# Side-chain swaps in a minibinder against a Luteitalea protein

A phenylalanine on a strand of the target marks this site, with glutamines, several arginines and a glycine-rich loop nearby. The target is the extracellular endo-alpha-(1->5)-L-arabinanase C-terminal domain-containing protein from Luteitalea, or possibly one domain of it.

Target sequence: MRQKLSMIAAVLAFAVASLHAADVTGKWTAQVAGRDGQTREQTFTLKADGEKLTGTTSGMQGGADVEIKDGTVKGDDIAFTVVRSFQGQEVKILYKGKVSAGEIKFTSQREGGEPREFTAKRVTS

Starting minibinder, 86 residues: SMSARELAEILHKMLEKIYEKYKKNPPKNYEKIKNEIETVRDYVEVVEDLFEDKMTPEEKELLKEIREFLQKVLEAMEKEEEEEKQ

Backbone model:
């Protein structure tokens, strides 16, 4: 009886911790404002493995997805870098996100630029 | 490395190539052209990000003109698609 109660308590404690921990693994979509004030869809396919975050984000329209770099997960906080390029010249954009139920509140910021805020929502399909 | 002017000239040439391509062979629908135009628009943003505080007023105006042209083309394509559906 005590052994079964201890196992049940451990399972319940684990389940409660899992319910309070954000699950960032999955597909996410956002409407992100460009410099022209027009919004564009940006998608993220993310996978958490411990404190490591990997995945991709949408590239240029009709182009291949871009791998995220240096991805981390620390509680509900995520961070990663995306590199965009044109003609061999690169811009590095840092993303920081706070994950909650069904959404990620992001900031993105290029070096020397102003931060941009947007919210991504989980894609359910 | 390339200047903002040189990159803007490449963007302008990309638009000219898109125009010439579809002028000779008008498409059945505009989705492919629209995607190509939007790709150029996205590259304009990369150039603006690369050179934000490093562009001359002339270079900023050139990119603005390219962006305005892109917007007019996209709007014209959307209007033409709506009229064909009527």
């Amino acid at each position: 009886m005590r052994q079964k109660l201890s196992m049940i308590a451990a399972v319940l404690a684990f389940a409660v911790a899992s319910l309070h921990a954000a699950d960032v693994t999955g597909k996410w979509t956002a409407q992100v404002a460009g410099r022209d004030g027009q919004t564009r869809e940006q998608t993220f396919t993310l996978k958490a493995d411990g404190e490591k975050l990997t995945g991709t984000t949408s590239g240029m329209q009709g182009g291949a997805d871009v791998e995220i770099k240096d991805g981390t997960v620390k509680g509900d906080d995520i961070a990663f870098t995306v590199v965009r390029s044109f003609q061999g010249q690169e811009v590095k954009i840092l993303y920081k996100g706070k994950v909650s139920a069904g959404e990620i509140k992001f900031t993105s910021q290029r070096e020397g630029g102003e931060p941009r805020e947007f919210t991504a929502k989980r894609v359910t399909s | 490395s390339m200047s903002a002017r040189e990159l803007a000239e490449i963007l302008h040439k990309m638009l000219e190539k898109i125009y010439e391509k579809y002028k000779k062979n008008p498409p059945k629908n505009y989705e492919k052209i629209k995607n190509e135009i939007e790709t150029v628009r996205d590259y304009v943003e990369v150039v603006e990000d690369l050179f934000e505080d490093k562009m001359t007023p002339e270079e900023k105006e050139l990119l603005k003109e390219i962006r305005e042209f892109l917007q007019k083309v996209l709007e014209a394509m959307e209007k033409e698609e709506e009229e064909e559906k009527q």

Every structure and outcome here reflects a computed view of the interface, and none is a laboratory measurement.

The binder's first two helices surround target F86. The second also runs past the target's Q61 loop and arginines, while the third reaches target D36 and Q38. Each design is made from the parent, meaning the best design so far, and compared with it. Swaps always name binder residues.

1. Problem: Binder M2, in the opening loop, only grazes target Q87 and Q89. What does M2K do? Solution: The modelled interface improves, and K2 joins the parent. Its backbone hydrogen-bonds to target Q89, which may help settle this end of the chain.

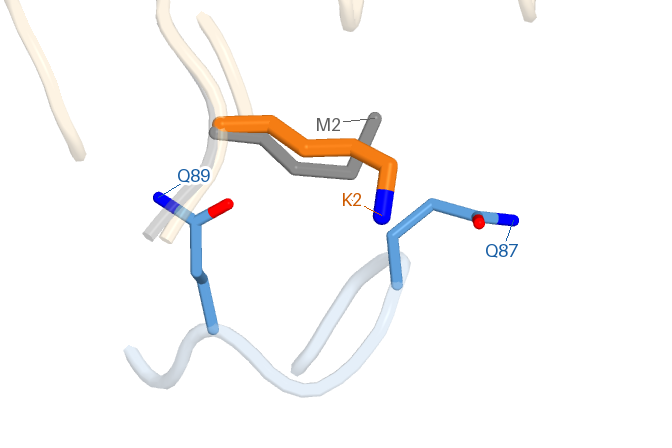
M2K beside target Q87 and Q89, with the old side chain gray, the new one orange and target residues blue. Only one of the repeated predictions is pictured each time, with dashes for its possible hydrogen bonds; the text counts only contacts that most of the models share.

2. Problem: Binder L7, in helix 1, rests against target F86 and Q87. What follows from L7G? Solution: The design is expected to be a much weaker binder and is dropped. It has no reliable placement on the target. Glycine probably leaves the aromatic ring uncovered and may also loosen the helix.

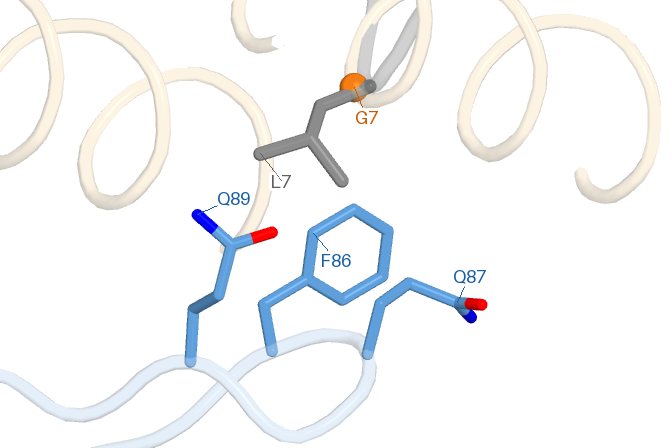
L7G laid onto the parent's pose, with target F86, Q87 and Q89.

3. Problem: Binder Y43, in helix 2, touches target M60 and F86. Binder R67, in helix 3, forms a salt bridge with target D36 but lies near the like-charged target R40. How does Y43E/R67F fare? Solution: It underperforms in silico, so the parent stays. E43 still touches target F86 but loses M60, and F67 meets target D36 without a salt bridge. Binder D42 also loses its bridge to target R40. A carboxylate may suit the nonpolar patch poorly, though neither swap is tested alone.

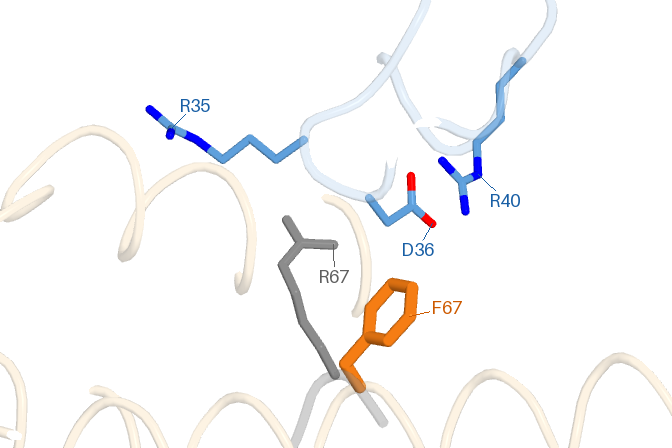
R67F with target R35, D36 and R40.

4. Problem: Binder K2 bonds through its backbone to target Q89, and binder L7 contacts target F86 and Q87. What comes of K2I/L7V? Solution: The pair is predicted to be strongly deleterious and is discarded. No dependable complex emerges. Valine may be too short to replace leucine, but this design cannot separate the two swaps.

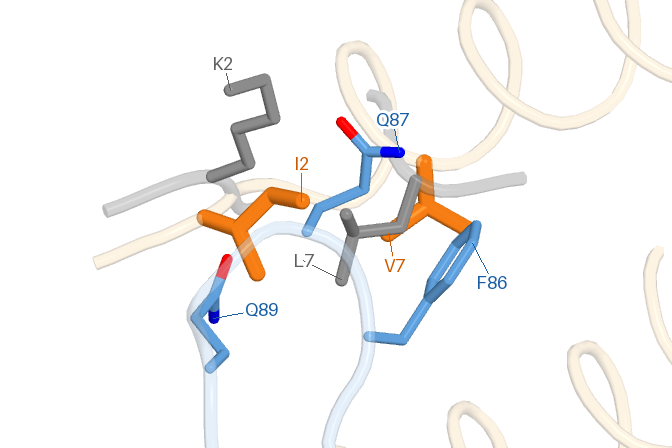
K2I/L7V overlaid on the parent's pose, near target F86, Q87 and Q89.

5. Problem: Binder L11, in helix 1, touches target F86, while binder E52, in the loop after helix 2, pairs with target R35 and R110. What about L11K/E52L? Solution: The design is far inferior by the score and is set aside. Its position on the target is uncertain. Placing a charge beside the ring and removing an acid from the arginines could each be costly.

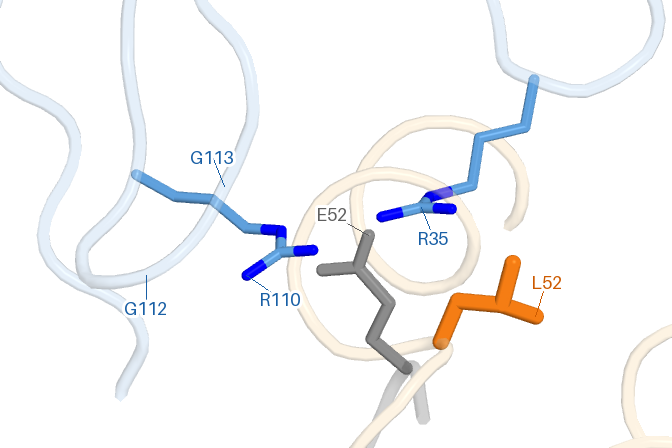
E52L placed on the parent's pose, with target R35 and R110.

6. Problem: Binder L11 offers target F86 an aliphatic surface. How does the aromatic swap L11F compare? Solution: The modelled interface deteriorates sharply, and L11 stays. No trustworthy arrangement is found. Two rings can stack only where geometry allows, and this spot may lack the room.

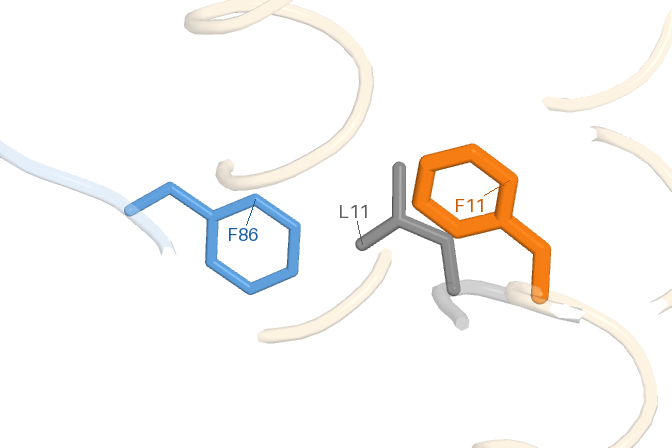
L11F superimposed on the parent's pose, beside target F86.

7. Problem: L7I puts an isomer where leucine meets target F86 and Q87. What should we expect? Solution: The design underperforms by a wide margin in silico and is dropped. The binder cannot be placed with confidence. Isoleucine matches leucine in size but branches nearer the backbone, suggesting that shape matters as well as hydrophobicity.

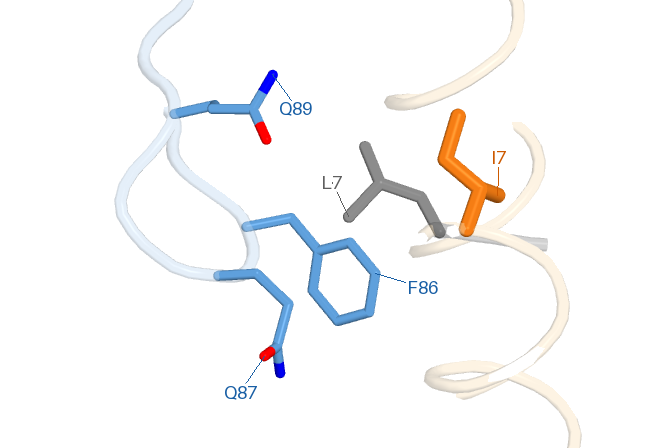
L7I laid onto the parent's pose, beside target F86, Q87 and Q89.

8. Problem: L7F brings a larger side chain to that same contact with target F86 and Q87. Which way does it go? Solution: It is predicted to be strongly deleterious, so L7 remains. The complex has no settled arrangement, perhaps because a broad, flat ring fits poorly in leucine's space.

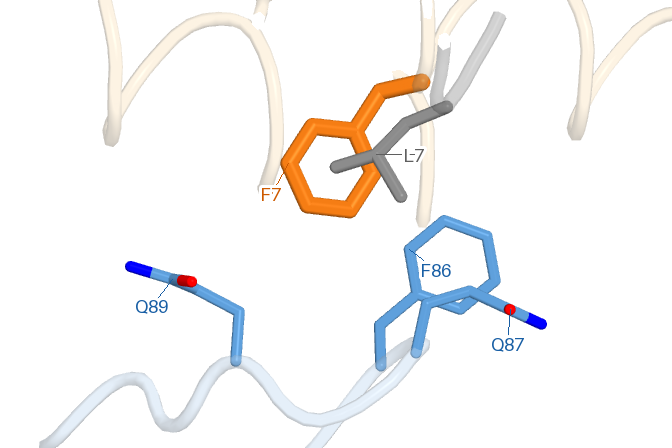
L7F with target F86, Q87 and Q89.

9. Problem: Binder I10, in helix 1, lies against target Q87. What does I10S do? Solution: A much weaker binder is expected, and the parent stands. S10 touches target F86 and hydrogen-bonds to Q87. Binder K2 shifts its bond from target Q89 to Q87, while binder L7 loses contact with Q87. The new polar bonds apparently cannot repay the lost packing.

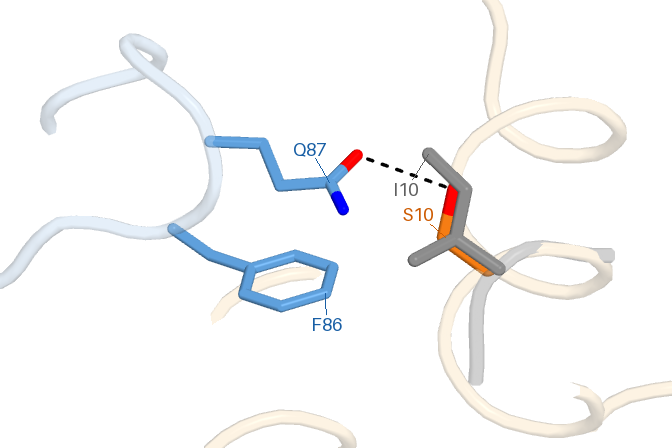
I10S with target F86 and Q87.

10. Problem: Binder E38, in helix 2, leans on target Q61. How does E38V fare? Solution: It is superior by the score and becomes the parent. V38 has no persistent target contact, but binder D42 gains contact with target Q61 and hydrogen bonds to R84 and the G62 backbone. Binder N35, T39 and Y43 give up contacts with the target's Q61 loop. The benefit may be indirect, through a reseating of the helix.

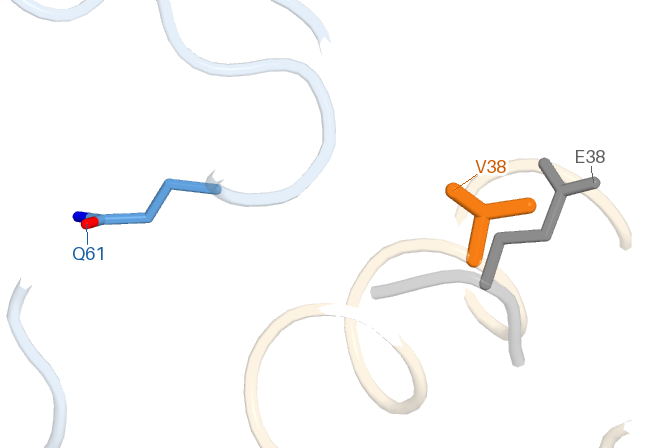
E38V beside target Q61.

11. Problem: Binder E45, in helix 2, now forms salt bridges with target R40 and R84 and bonds to the R35 backbone, though it sits near the acidic target D36. What follows from E45M? Solution: The modelled interface deteriorates greatly, and E45 is kept. No reliable placement remains. Losing the acid's polar partners probably outweighs any relief from repulsion.

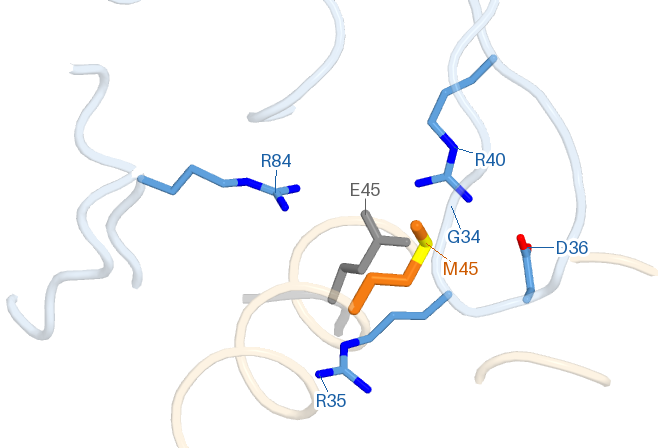
E45M overlaid on the parent's pose, with target R35, D36, R40 and R84.

12. Problem: Binder T39, in helix 2, only brushes target G62. What does the longer side chain of T39Q bring? Solution: The design is inferior by the score and is not retained. Q39 makes the same marginal contact, while binder E45 loses its bridge to target R84. That loss may matter, but the local contacts offer no explanation.

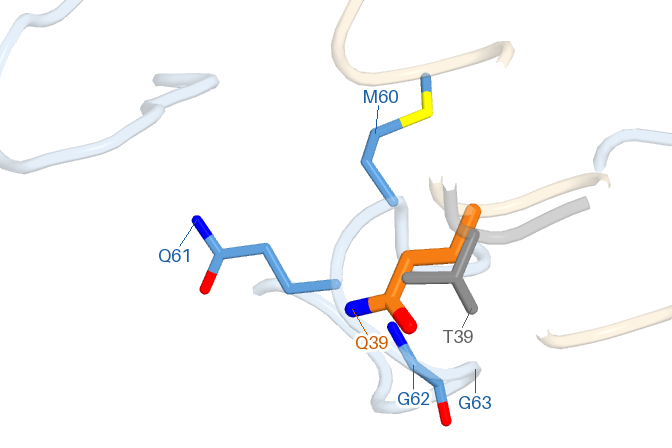
T39Q beside target M60, Q61, G62 and G63.

13. Problem: Binder E52 forms salt bridges with target R35 and R110. What happens with E52A? Solution: The swap is predicted to be deleterious, so E52 stays. A52 scarcely reaches target R110, binder D42 loses some hold on the target's Q61 loop, and binder E45 loses its bridge to target R84. These arginines appear to favor a negative partner.

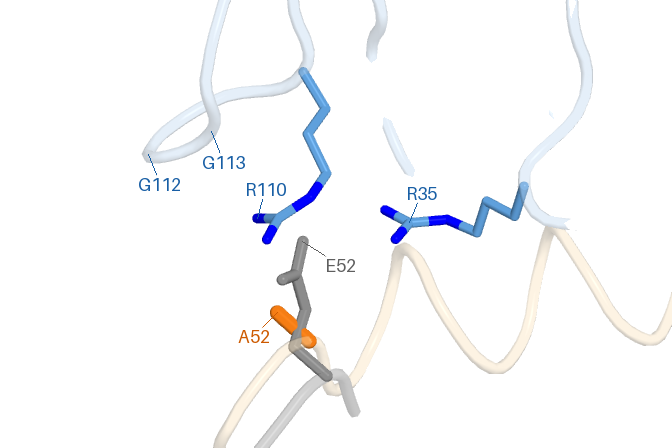
E52A with target R35 and R110.

14. Problem: Binder L7 still sits against target F86 and Q87. How does L7V behave alone? Solution: It underperforms heavily in silico and is discarded. No convincing complex forms. Valine here is enough to cause a large setback, so it could also account for the K2I/L7V result on the earlier parent. Its short, beta-branched shape probably fits poorly.

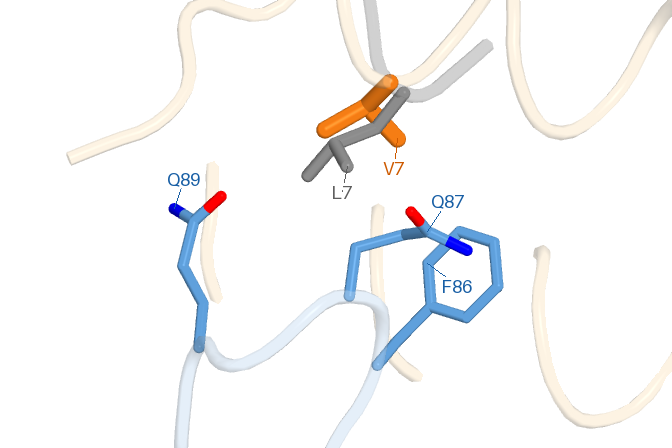
L7V placed on the parent's pose, with target F86, Q87 and Q89.

15. Problem: Binder V46, in helix 2, lies along target R84, S85 and F86. What does V46D do near that arginine? Solution: The design is expected to bind far more weakly, and V46 remains. Its placement is unresolved. Burying a carboxylate against the strand probably costs more than any attraction to the arginine returns.

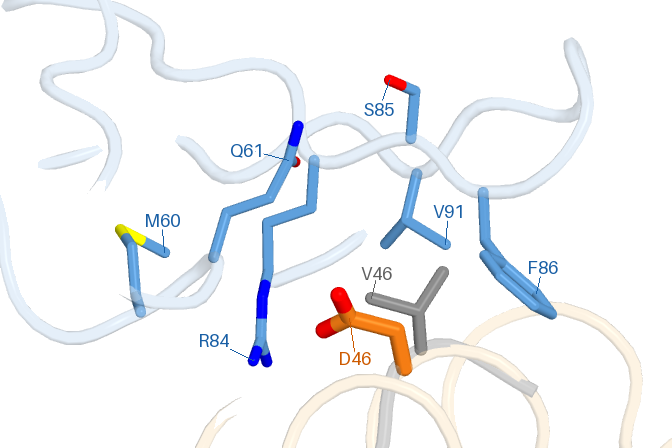
V46D superimposed on the parent's pose, near target R84, S85 and F86.

16. Problem: Binder E45 engages target R35, R40 and R84. What comes of E45Y? Solution: It is far inferior by the score, leaving the parent unchanged. Y45 rests on target R40 without the salt bridges or the bond to the R35 backbone, and binder D42 and V46 lose contacts with target R84. As with methionine, neutral bulk seems a poor substitute for the carboxylate.

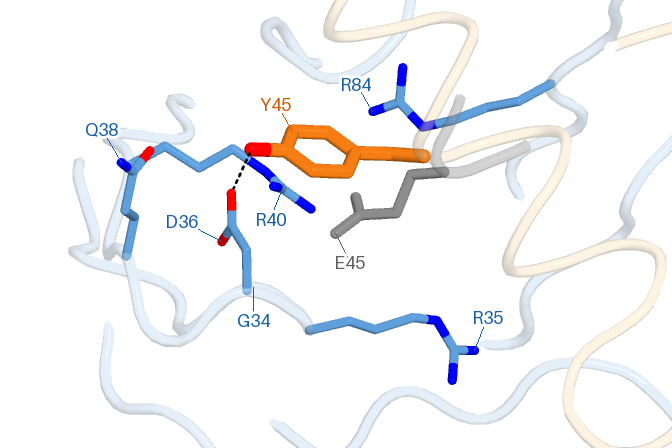
E45Y with target R35, D36, R40 and R84.

17. Problem: V46L enlarges the nonpolar side chain facing target R84, S85 and F86. How does it fare? Solution: The modelled interface deteriorates markedly, and the swap is dropped. L46 keeps those partners and adds target V91, but binder D42 loses contact with target Q61 and its bonds to G62 and R84. The extra bulk may shift the helix, so added contact need not mean a better fit.

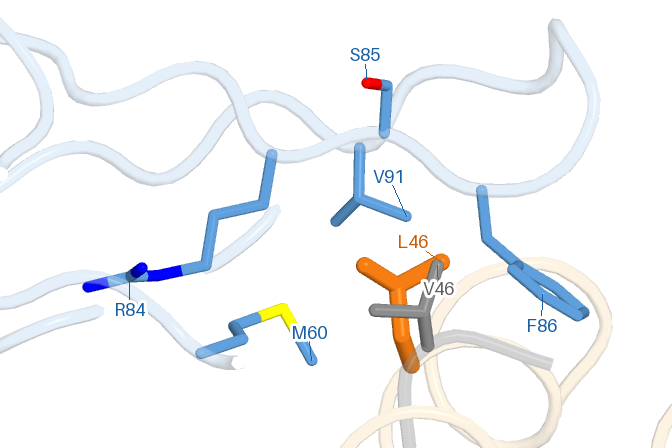
V46L with target R84, S85, F86 and V91.

18. Problem: Binder K2 makes a backbone hydrogen bond to target Q89. What does K2H change? Solution: The swap is predicted to be neutral, and the parent keeps K2. H2 makes the same bond, which plausibly explains why either polar side chain serves.

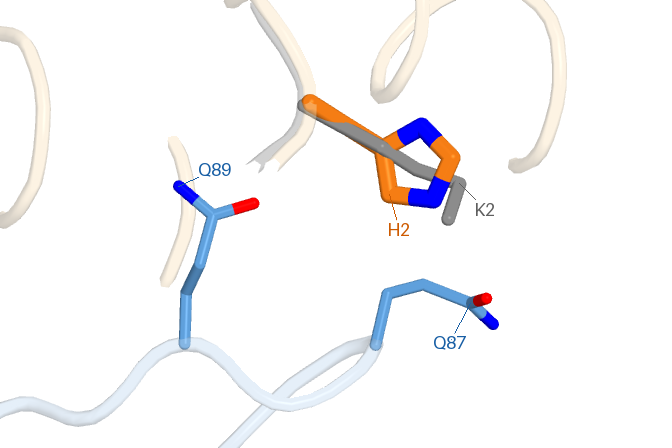
K2H beside target Q87 and Q89.

19. Problem: Binder E48, in helix 2, touches target R35. Binder R67 pairs with target D36 while lying close to target R40. What follows from E48Y/R67Y? Solution: The design outperforms the parent in silico, and both swaps are kept. Y48 lies against target R35 and Y67 against target D36. Binder R41 gains a bond to the target's Q61 backbone, while binder D42 loses its bonds to target G62 and R84. Tyrosine can offer arginine a favorable flat surface, and removing R67 may ease repulsion, but neither swap can be credited alone.

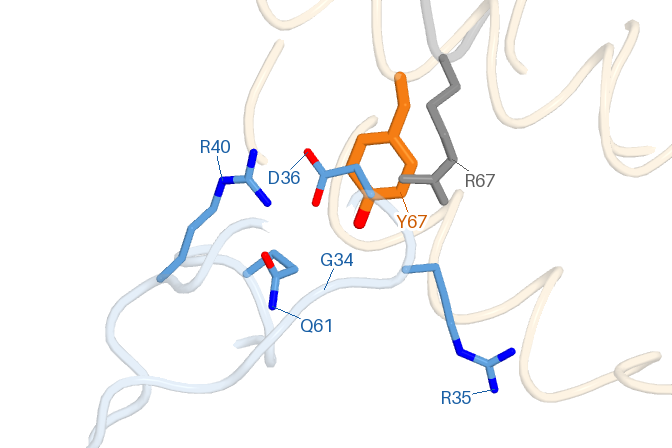
R67Y with target R35, D36 and R40.

The best design overall carries M2K/E38V/E48Y/R67Y. It is far superior to the start by the score, and its interface is predicted with confidence.

Final sequence: SKSARELAEILHKMLEKIYEKYKKNPPKNYEKIKNEIVTVRDYVEVVYDLFEDKMTPEEKELLKEIYEFLQKVLEAMEKEEEEEKQ

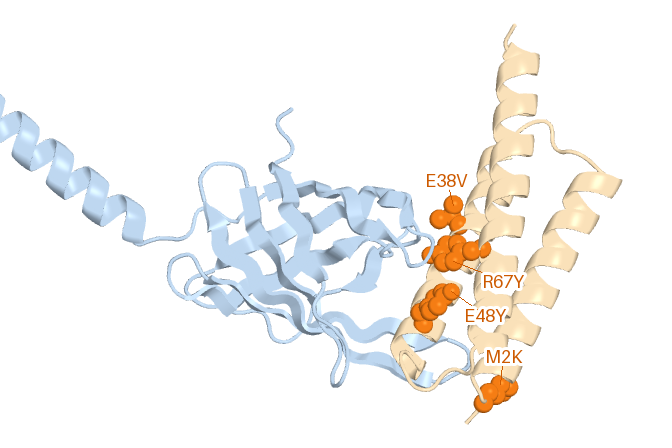
The final complex, with the target pale blue, the binder pale orange and side chains that differ from the start as orange spheres.

What does this target want from a binder? Around target F86 and Q87, the predictions favor a closely fitted nonpolar surface: leucine at binder positions 7 and 11, isoleucine at 10 and valine at 46. Binder M14, Y43 and V47 complete that surface, though none is varied alone. Facing the target's arginines, the predictions favor glutamate at binder 45 especially, and also at 52, with the untested binder D49 adding a salt bridge to target R35.

At the edges, they favor lysine or histidine at binder 2, valine at 38, threonine over glutamine at 39, and tyrosines together at 48 and 67. They disfavor removing the charge at 45 or 52, placing charge against target F86, and reshaping the fitted nonpolar side chains, even through swaps as modest as L7I or V46L.